User: What chemical problem does this site on the ProP effector from Niveibacterium pose for an antibody Fv?

Target: MFRAWQPLAIGVDKQLIALHPEFPVKALKTALLIHTRSLPYYRNMAKATQRFALDGSIAGEVTDQQRKYASEQIGEIQRKRAEARRAAEEAEKARKAEELRQQKLQLLVSKFGGDKT

Starting Fv: VH: QVQLQQSGPRLVRPSQTLSLTCAISGDSVSASGVGWSWIRQSPSRGLEWLGRTQVYELVFNDYAVSVKSRITVNPDTSRNQFTLQLNSVTPEDTALYYCARDIDEGSIFYDGGFEYWGQGTLVTVSS VL: QSALTQPASVSGSPGQSITISCTGTSSDIGGYDYVNWYQQHPDKAPKVLLYEVNQRPSGVSSRFSGSKSGNTASLTISGLQAEDQADYHCSSATDGYHVVFGGGTKLTVL

Modelled complex:
């Protein structure tokens, strides 16, 4: 069920909570958030027509609006990941530039400082 | 307990950006799976949900269709607050603005309930 | 225009039961079990009375109960009291993790 990224039935959170009283409710709902806001889930939702209960049975439909929402979220996730990558690259570039500047200063100091005994 | 304290200007000129801040005490804006929303209220429109931010691995936002092109909601973890920015305002954006925390912090799949509300900020958009 | 339809006003006498309706579509109330009810006294922020159709938060009186059938949700207030005089709002989850509200109902206690 979850490994196949199938569209989940509306109200599946209530079903999971009832089936697993040994787990904290917040933990179950948090796991569902992670799963349902993931890129693989949205990719499946964007193409899907049916939703599935925990037992694998058909339990509702995926509407045109829900497919459109999933497509928009795919784009938003990819945009945010690209922004995070660019920010990390700029931070690494800045750190390497500072390291190089420090190396050049150290070389200058040793070249002129050593001559002054 | 959780308390939400709003701040921001009460008068905004047409075409400018409306900016409001909601400071959080008793909880964290980055609490996993917790939604933080802006809602407004006017005599002509009643209560209107504008948007939500949730902090997870990434920041997730959902915005009402009516304002989607003009709205941004951002969390600020360092100050434990979240903000509303609404661009290109018109007099129709005049309303009492509330920030709110979702009632069911683990029921984020399709939940739209709001347990904690800020005090409200009346924002007037006029020349 | 509110996405959910509520009566503009209702009234009742102390001790009576009253019901406030909230009608939507299959894309909100009919499709989701995430209907919420709020009480709002003058000059106050809304206070949640019910969530997930019929769940009461801690500290909310059992006089408040909720149900839904098809595209219509209902709030029932039993044993009506003077302090129940307020505005009442419904809301529902809708597609895309969005939230829609009703137009509000003014309850007058006679």
């Amino acid at each position: 069920m979850f490994r196949a990224w199938q569209p989940l039935a509306i109200g599946v959170d209530k079903q999971l909570i009832a089936l697993h009283p040994e787990f904290p409710v917040k933990a179950l709902k948090t796991a569902l958030l992670i799963h349902t806001r993931s890129l693989p889930y949205y990719r499946n939702m964007a193409k899907a027509t049916q939703r599935f209960a925990l037992d694998g049975s058909i339990a509702g439909e995926v509407t045109d609006q829900q497919r459109k929402y999933a497509s928009e979220q795919i784009g938003e996730i990819q945009r945010k990941r690209a922004e995070a990558r660019r920010a990390a690259e700029e931070a690494e570039k800045a750190r390497k530039a500072e390291e190089l500047r420090q190396q050049k200063l150290q070389l200058l100091v040793s070249k002129f400082g050593g001559d002054k005994t | 307990q959780v308390q939400l304290q709003q701040s921001g200007p009460r008068l905004v000129r047409p075409s400018q950006t409306l900016s409001l801040t909601c400071a959080i005490s008793g909880d964290s804006v980055s609490a996993s799976g917790v939604g933080w929303s802006w809602i407004r209220q006017s005599p002509s429109r009643g209560l209107e949900w504008l948007g939500r931010t949730q902090v997870y691995e990434l920041v997730f936002n959902d915005y009402a269709v009516s304002v989607k092109s003009r709205i941004t909601v951002n969390p600020d973890t360092s100050r434990n607050q979240f903000t509303l920015q609404l661009n290109s305002v018109t007099p129709e954006d005049t309303a009492l603005y509330y920030c709110a925390r979702d009632i069911d912090e683990g029921s984020i799949f399709y939940d739209g309930g709001f347990e904690y509300w800020g005090q409200g900020t009346l924002v007037t958009v006029s020349s | 225009q509110s996405a959910l339809t509520q009566p503009a006003s209702v009234s009742g006498s102390p001790g009576q039961s009253i019901t406030i309706s909230c009608t939507g579509t299959s894309s909100d109330i009919g499709g989701y079990d995430y209907v919420n009810w709020y009480q709002q006294h003058p000059d106050k922020a809304p206070k949640v009375l019910l969530y997930e159709v019929n769940q009461r938060p801690s500290g909310v009186s059992s006089r408040f109960s909720g149900s839904k059938s098809g595209n219509t949700a209902s709030l029932t207030i039993s044993g009506l009291q003077a302090e129940d005089q307020a505005d009442y709002h419904c809301s529902s989850a809708t597609d895309g993790y969005h939230v829609v509200f009703g137009g509000g109902t003014k309850l007058t206690v006679l």

Model: The site is mostly helical and mixes nonpolar side chains with charged ones, many of them basic. A binder has to cover the greasy patches while leaving each charge a partner or access to water. Every structure and outcome here is computed, with none measured at the bench. HC and LC mark the antibody's heavy and light chains, residues without a chain label are the target's, and numbering is sequential along each chain.

User: How does HC G106D, in CDR-H3, compare with the start?

Model: It is expected to be a weaker binder. Glycine only grazes target K29, and with aspartate the antibody cannot be placed reliably, so no new contacts can be read. The start remains the incumbent, the design to beat.

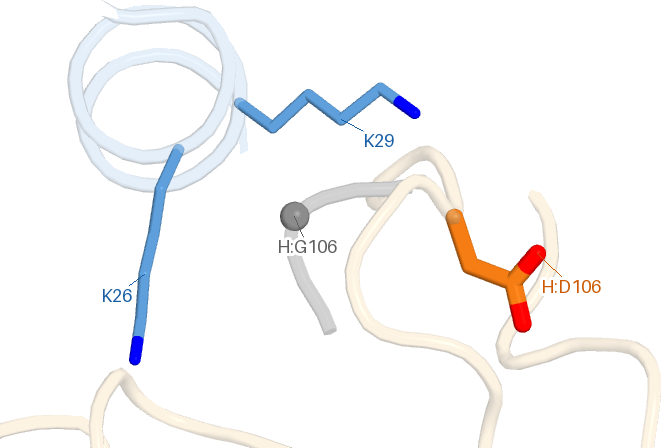
HC G106D is overlaid on the earlier pose near K26 and K29, with the old side chain gray, the new one orange and target residues blue. Throughout, dashed lines are the polar contacts of just the one model drawn; the text goes by what most predictions agree on, which may be fewer bonds.

User: What about HC S32Y, in CDR-H1?

Model: Predicted binding is about the same. Serine brushes K26 and T30, whereas tyrosine rests against T30 and I34. That gain may be offset as HC Y56 leaves L33 and LC E52 leaves K14.

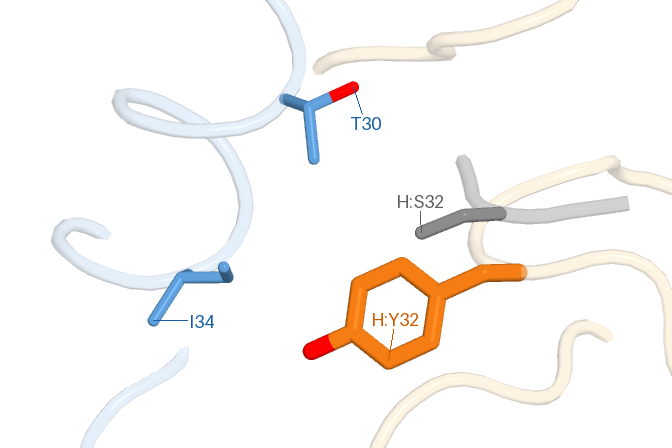
HC S32Y is shown beside target T30 and I34.

User: And HC F109P, in CDR-H3?

Model: This candidate is expected to bind about as well. Phenylalanine lies against V12 and T36, while proline finds no lasting partner. The contacts do not explain why that loss is tolerated.

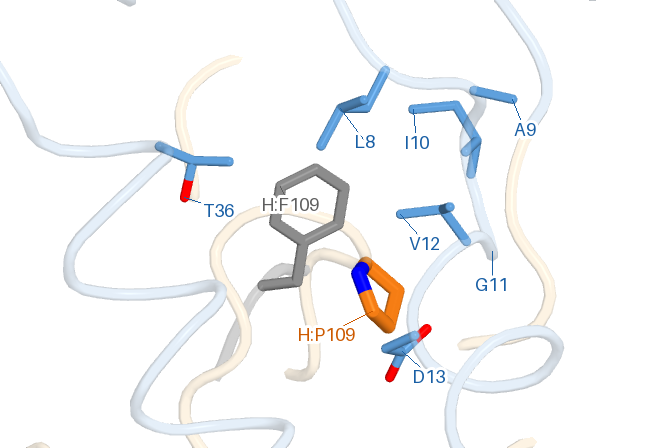
HC F109P appears with target L8 through D13 and T36.

User: What does HC S32D do?

Model: Expected binding is essentially unchanged. Aspartate, like serine, only skims K26 and T30, forming no salt bridge. Among the shifts elsewhere, LC D95 reaches Q65 and HC Q54 loses its hydrogen bond to R37.

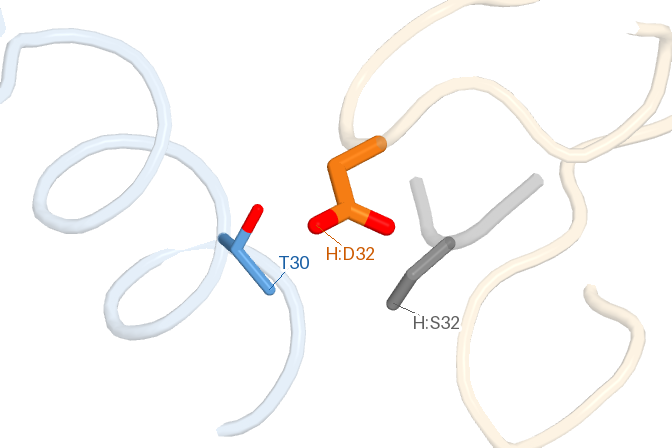
HC S32D is drawn next to target T30.

User: How does HC G106E fare?

Model: A weaker binder is expected. Glycine's light touch on K29 again gives way to a complex with no dependable arrangement. Since both acids fare poorly, the loop may need glycine's size or flexibility, or may not tolerate more negative charge.

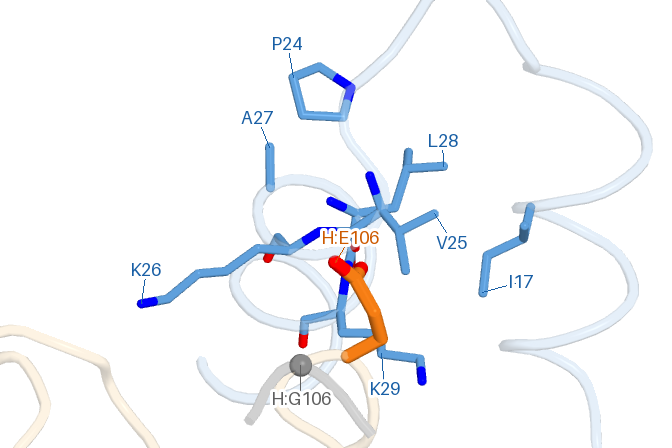
HC G106E is overlaid on the earlier pose near target I17 and P24 through K29.

User: What happens with HC Y56S, in CDR-H2?

Model: It should bind much like the incumbent, by prediction. Tyrosine covers L33 and I34, while serine scarcely reaches L33, suggesting that the ring brings little net benefit.

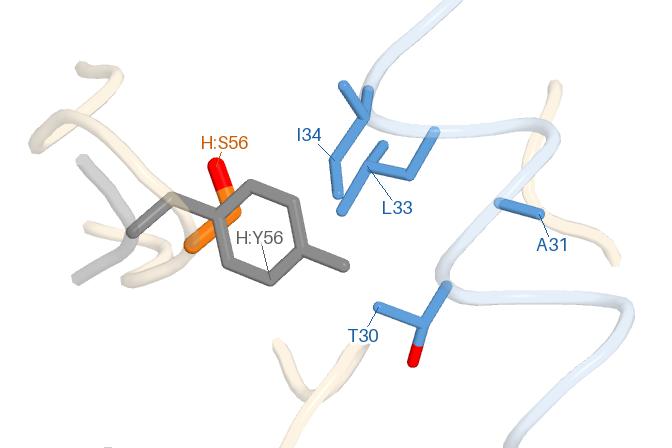
HC Y56S is shown with target T30, L33 and I34.

User: And LC G96F, in CDR-L3?

Model: This is expected to be a weaker binder. Phenylalanine leans on Y69, which glycine hardly meets, but HC F109 loses T36 and LC E52 loses K14. Those losses also occur in neutral candidates, so the cost may instead lie in fitting a bulky ring into this loop.

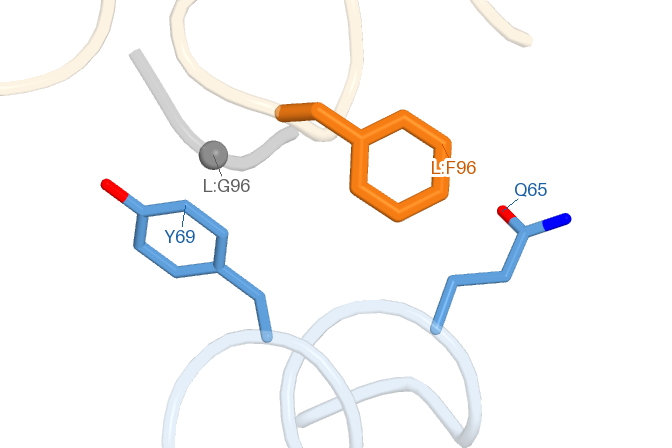
LC G96F appears beside target Q65 and Y69.

User: What about LC Y34N, in CDR-L1?

Model: It is expected to be a stronger binder and becomes the incumbent. Tyrosine hydrogen-bonds to D13, while asparagine has no steady hold on the target. Elsewhere, HC E105 gains a backbone hydrogen bond to K14, HC F109 meets I10, and HC R52 no longer sits near the like charge of R37. The smaller residue may let CDR-H3 settle better, outweighing the loss of the HC D62 salt bridge to R37 and the HC Y56 contact with I34.

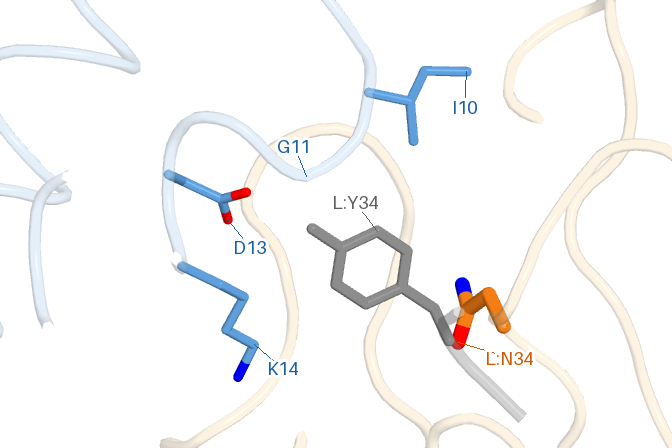
LC Y34N is shown with target I10, G11, D13 and K14.

User: With that mutation kept, how does HC E105L in CDR-H3 do?

Model: The prediction is a weaker binder. Leucine lies against K29, but the backbone hydrogen bond to K14 disappears, as do those from HC D104 and HC G106 to K29. A new salt bridge from LC E52 to K29 apparently cannot replace that anchoring.

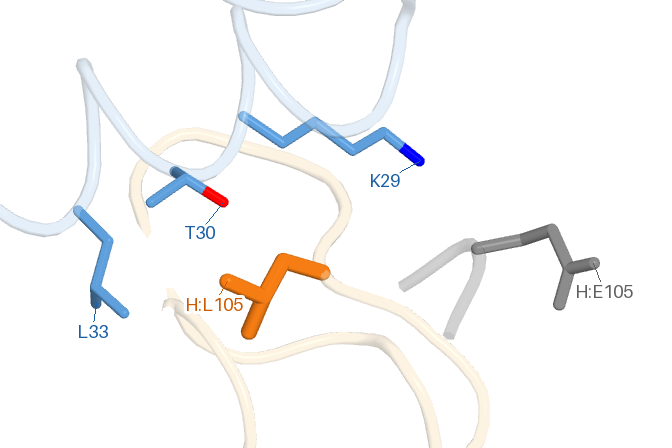
HC E105L is drawn near target K29, T30 and L33, with the old binder overlaid on the new pose.

User: And HC Y56L?

Model: This candidate is expected to be a stronger binder, so the incumbent now carries LC Y34N/HC Y56L. Tyrosine in this background touches and hydrogen-bonds to R37. Leucine gives up the bond and nestles against L33 and R37, while HC L58 gains I77. A compact nonpolar group plausibly suits L33 and the hydrocarbon stem of the arginine.

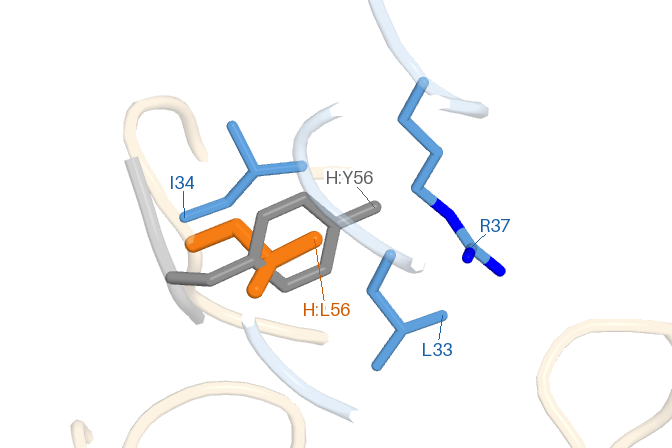
HC Y56L appears with target L33, I34 and R37.

User: What does HC I108H, in CDR-H3, do?

Model: It is expected to make a weaker binder. Isoleucine fits against D13, L32 and L33 and has a backbone hydrogen bond to D13. Histidine merely brushes G11, D13 and K29, and neighbouring hydrogen bonds to D13 and K14 vanish. Its flat, polar ring probably matches the leucines poorly.

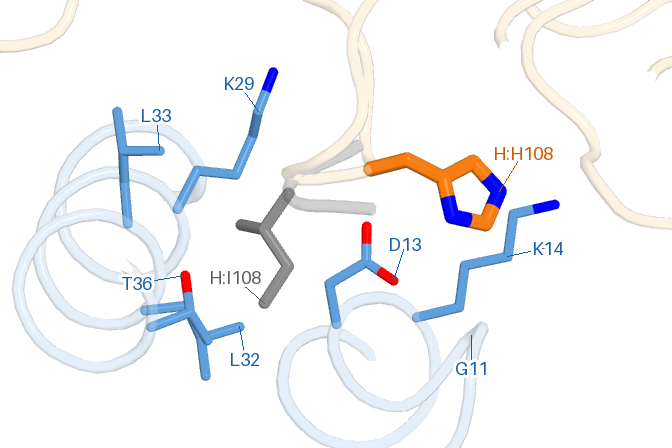
HC I108H is shown among target D13, K29, L32 and L33.

User: How about HC L56P?

Model: A far weaker binder is expected. Proline keeps L33 but loses R37, HC L58 leaves I77, and HC R52 again approaches the positive R37. Since serine is tolerated here in the starting design, proline's backbone constraint is a likelier cause than its size.

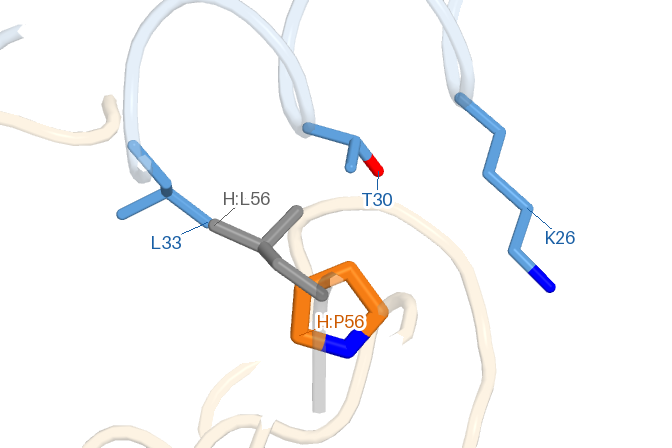
HC L56P appears near target K26, T30 and L33, with the old binder overlaid on the new pose.

User: And HC F60A, also in CDR-H2?

Model: This too is expected to be a much weaker binder. Phenylalanine spans R37 and I77, whereas alanine touches E76. Other residues move onto R37, but HC Q54 loses its hydrogen bond there and HC L58 loses I77. The ring seems to hold the loop in place across both parts of the site.

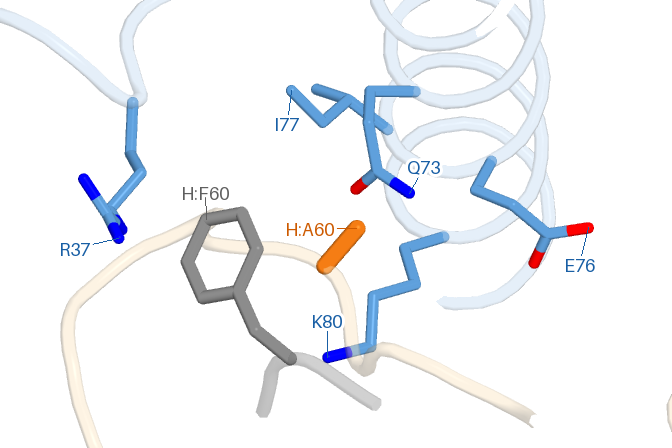
HC F60A is drawn with target R37, E76, I77 and K80.

User: What comes of HC S32G?

Model: No real change in binding is predicted. Serine's faint contact with T30 becomes a backbone hydrogen bond, whose benefit may be cancelled by glycine's added flexibility.

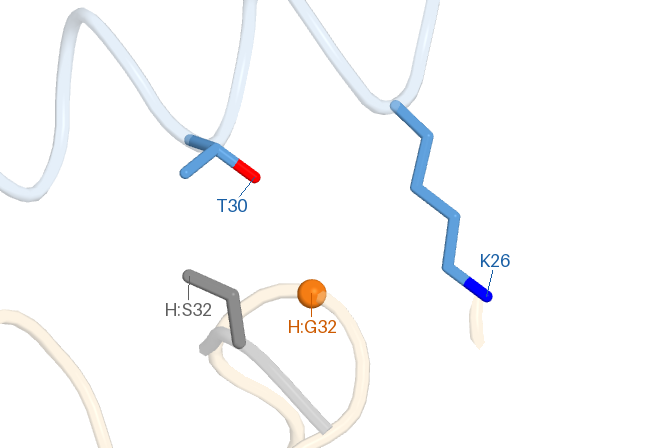
HC S32G is shown beside target K26 and T30.

User: And HC D104E, in CDR-H3?

Model: It is expected to be a comparable binder. Both acids form a salt bridge with K26 and a backbone hydrogen bond to K29. The longer glutamate also lies along K26, to no evident advantage.

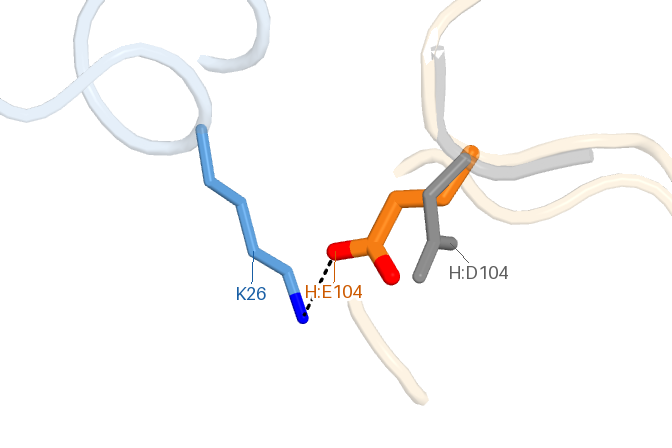
HC D104E appears next to target K26.

User: How does LC Y97R, in CDR-L3, compare?

Model: Predicted binding stays about level. Tyrosine rests on R37 and Y69. Arginine keeps Y69 but brings its positive charge near R37, and HC E105 loses its bond to K14. Why these changes cost so little is unclear from the contacts.

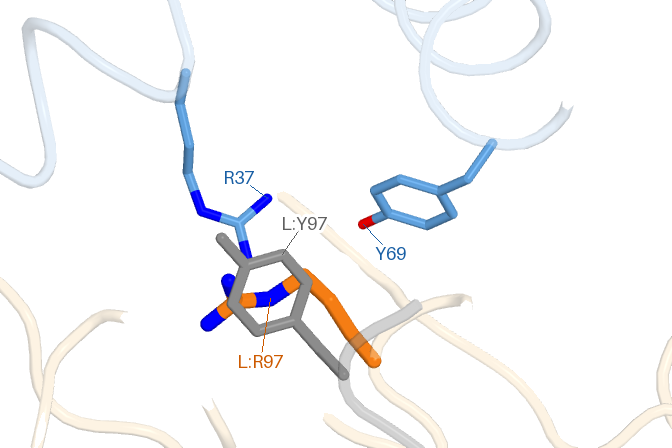
LC Y97R is drawn with target R37 and Y69.

User: And LC Y97Q?

Model: A similar binder is expected. Glutamine retains Y69 and gives up R37, while HC D104 loses its salt bridge to K26. Every residue tried here reaches Y69, which may be all this position needs to do.

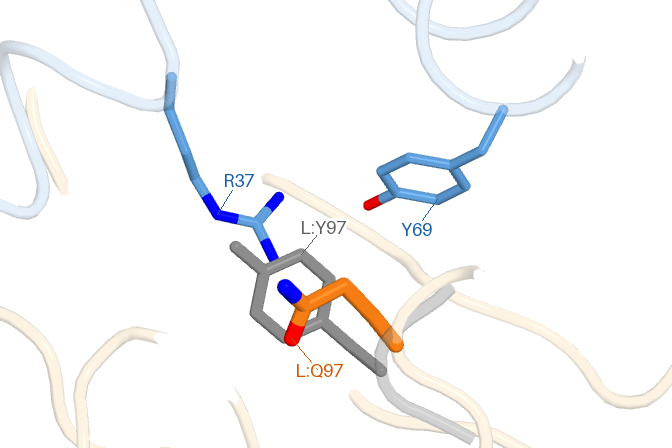
LC Y97Q is shown beside target R37 and Y69.

User: Which design comes out best overall?

Model: LC Y34N/HC Y56L is expected to be a far stronger binder than the start, although confidence in its modelled interface is only moderate.

Its sequence: VH: QVQLQQSGPRLVRPSQTLSLTCAISGDSVSASGVGWSWIRQSPSRGLEWLGRTQVLELVFNDYAVSVKSRITVNPDTSRNQFTLQLNSVTPEDTALYYCARDIDEGSIFYDGGFEYWGQGTLVTVSS VL: QSALTQPASVSGSPGQSITISCTGTSSDIGGYDNVNWYQQHPDKAPKVLLYEVNQRPSGVSSRFSGSKSGNTASLTISGLQAEDQADYHCSSATDGYHVVFGGGTKLTVL

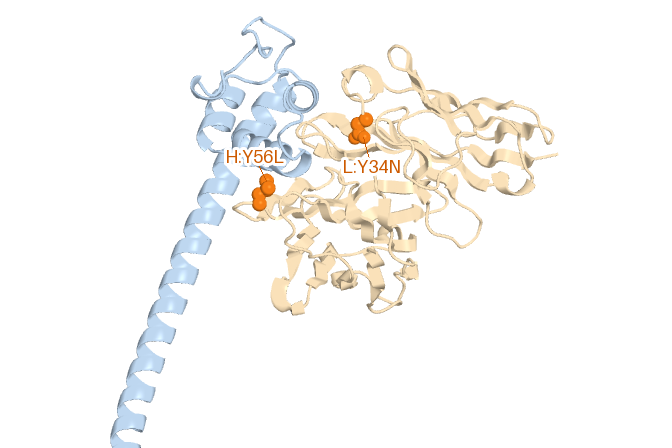
The whole complex shows the target in pale blue and the binder in pale orange, with LC Y34N/HC Y56L as orange spheres.

User: What does this target want from a binder?

Model: The predictions favor nonpolar side chains on the surface formed by L32, L33, the stem of R37 and I77: leucine at HC 56, phenylalanine at HC 60 and isoleucine at HC 108. They also favor a CDR-H3 hydrogen-bonded to D13, K14 and K29, with HC E105 and HC G106 retained and either acid at HC 104 facing K26. At LC 34 they prefer asparagine to tyrosine, apparently for its effect on neighbouring contacts.

HC 32 and LC 97 accept varied side chains. HC F109 lies along L8 through D13 in the final model, but its importance is uncertain, since proline is tolerated there in the starting design. The predictions argue against acids at HC 106, leucine at HC 105, histidine at HC 108 and phenylalanine at LC 96, and most strongly against proline at HC 56 or trimming HC F60 to alanine.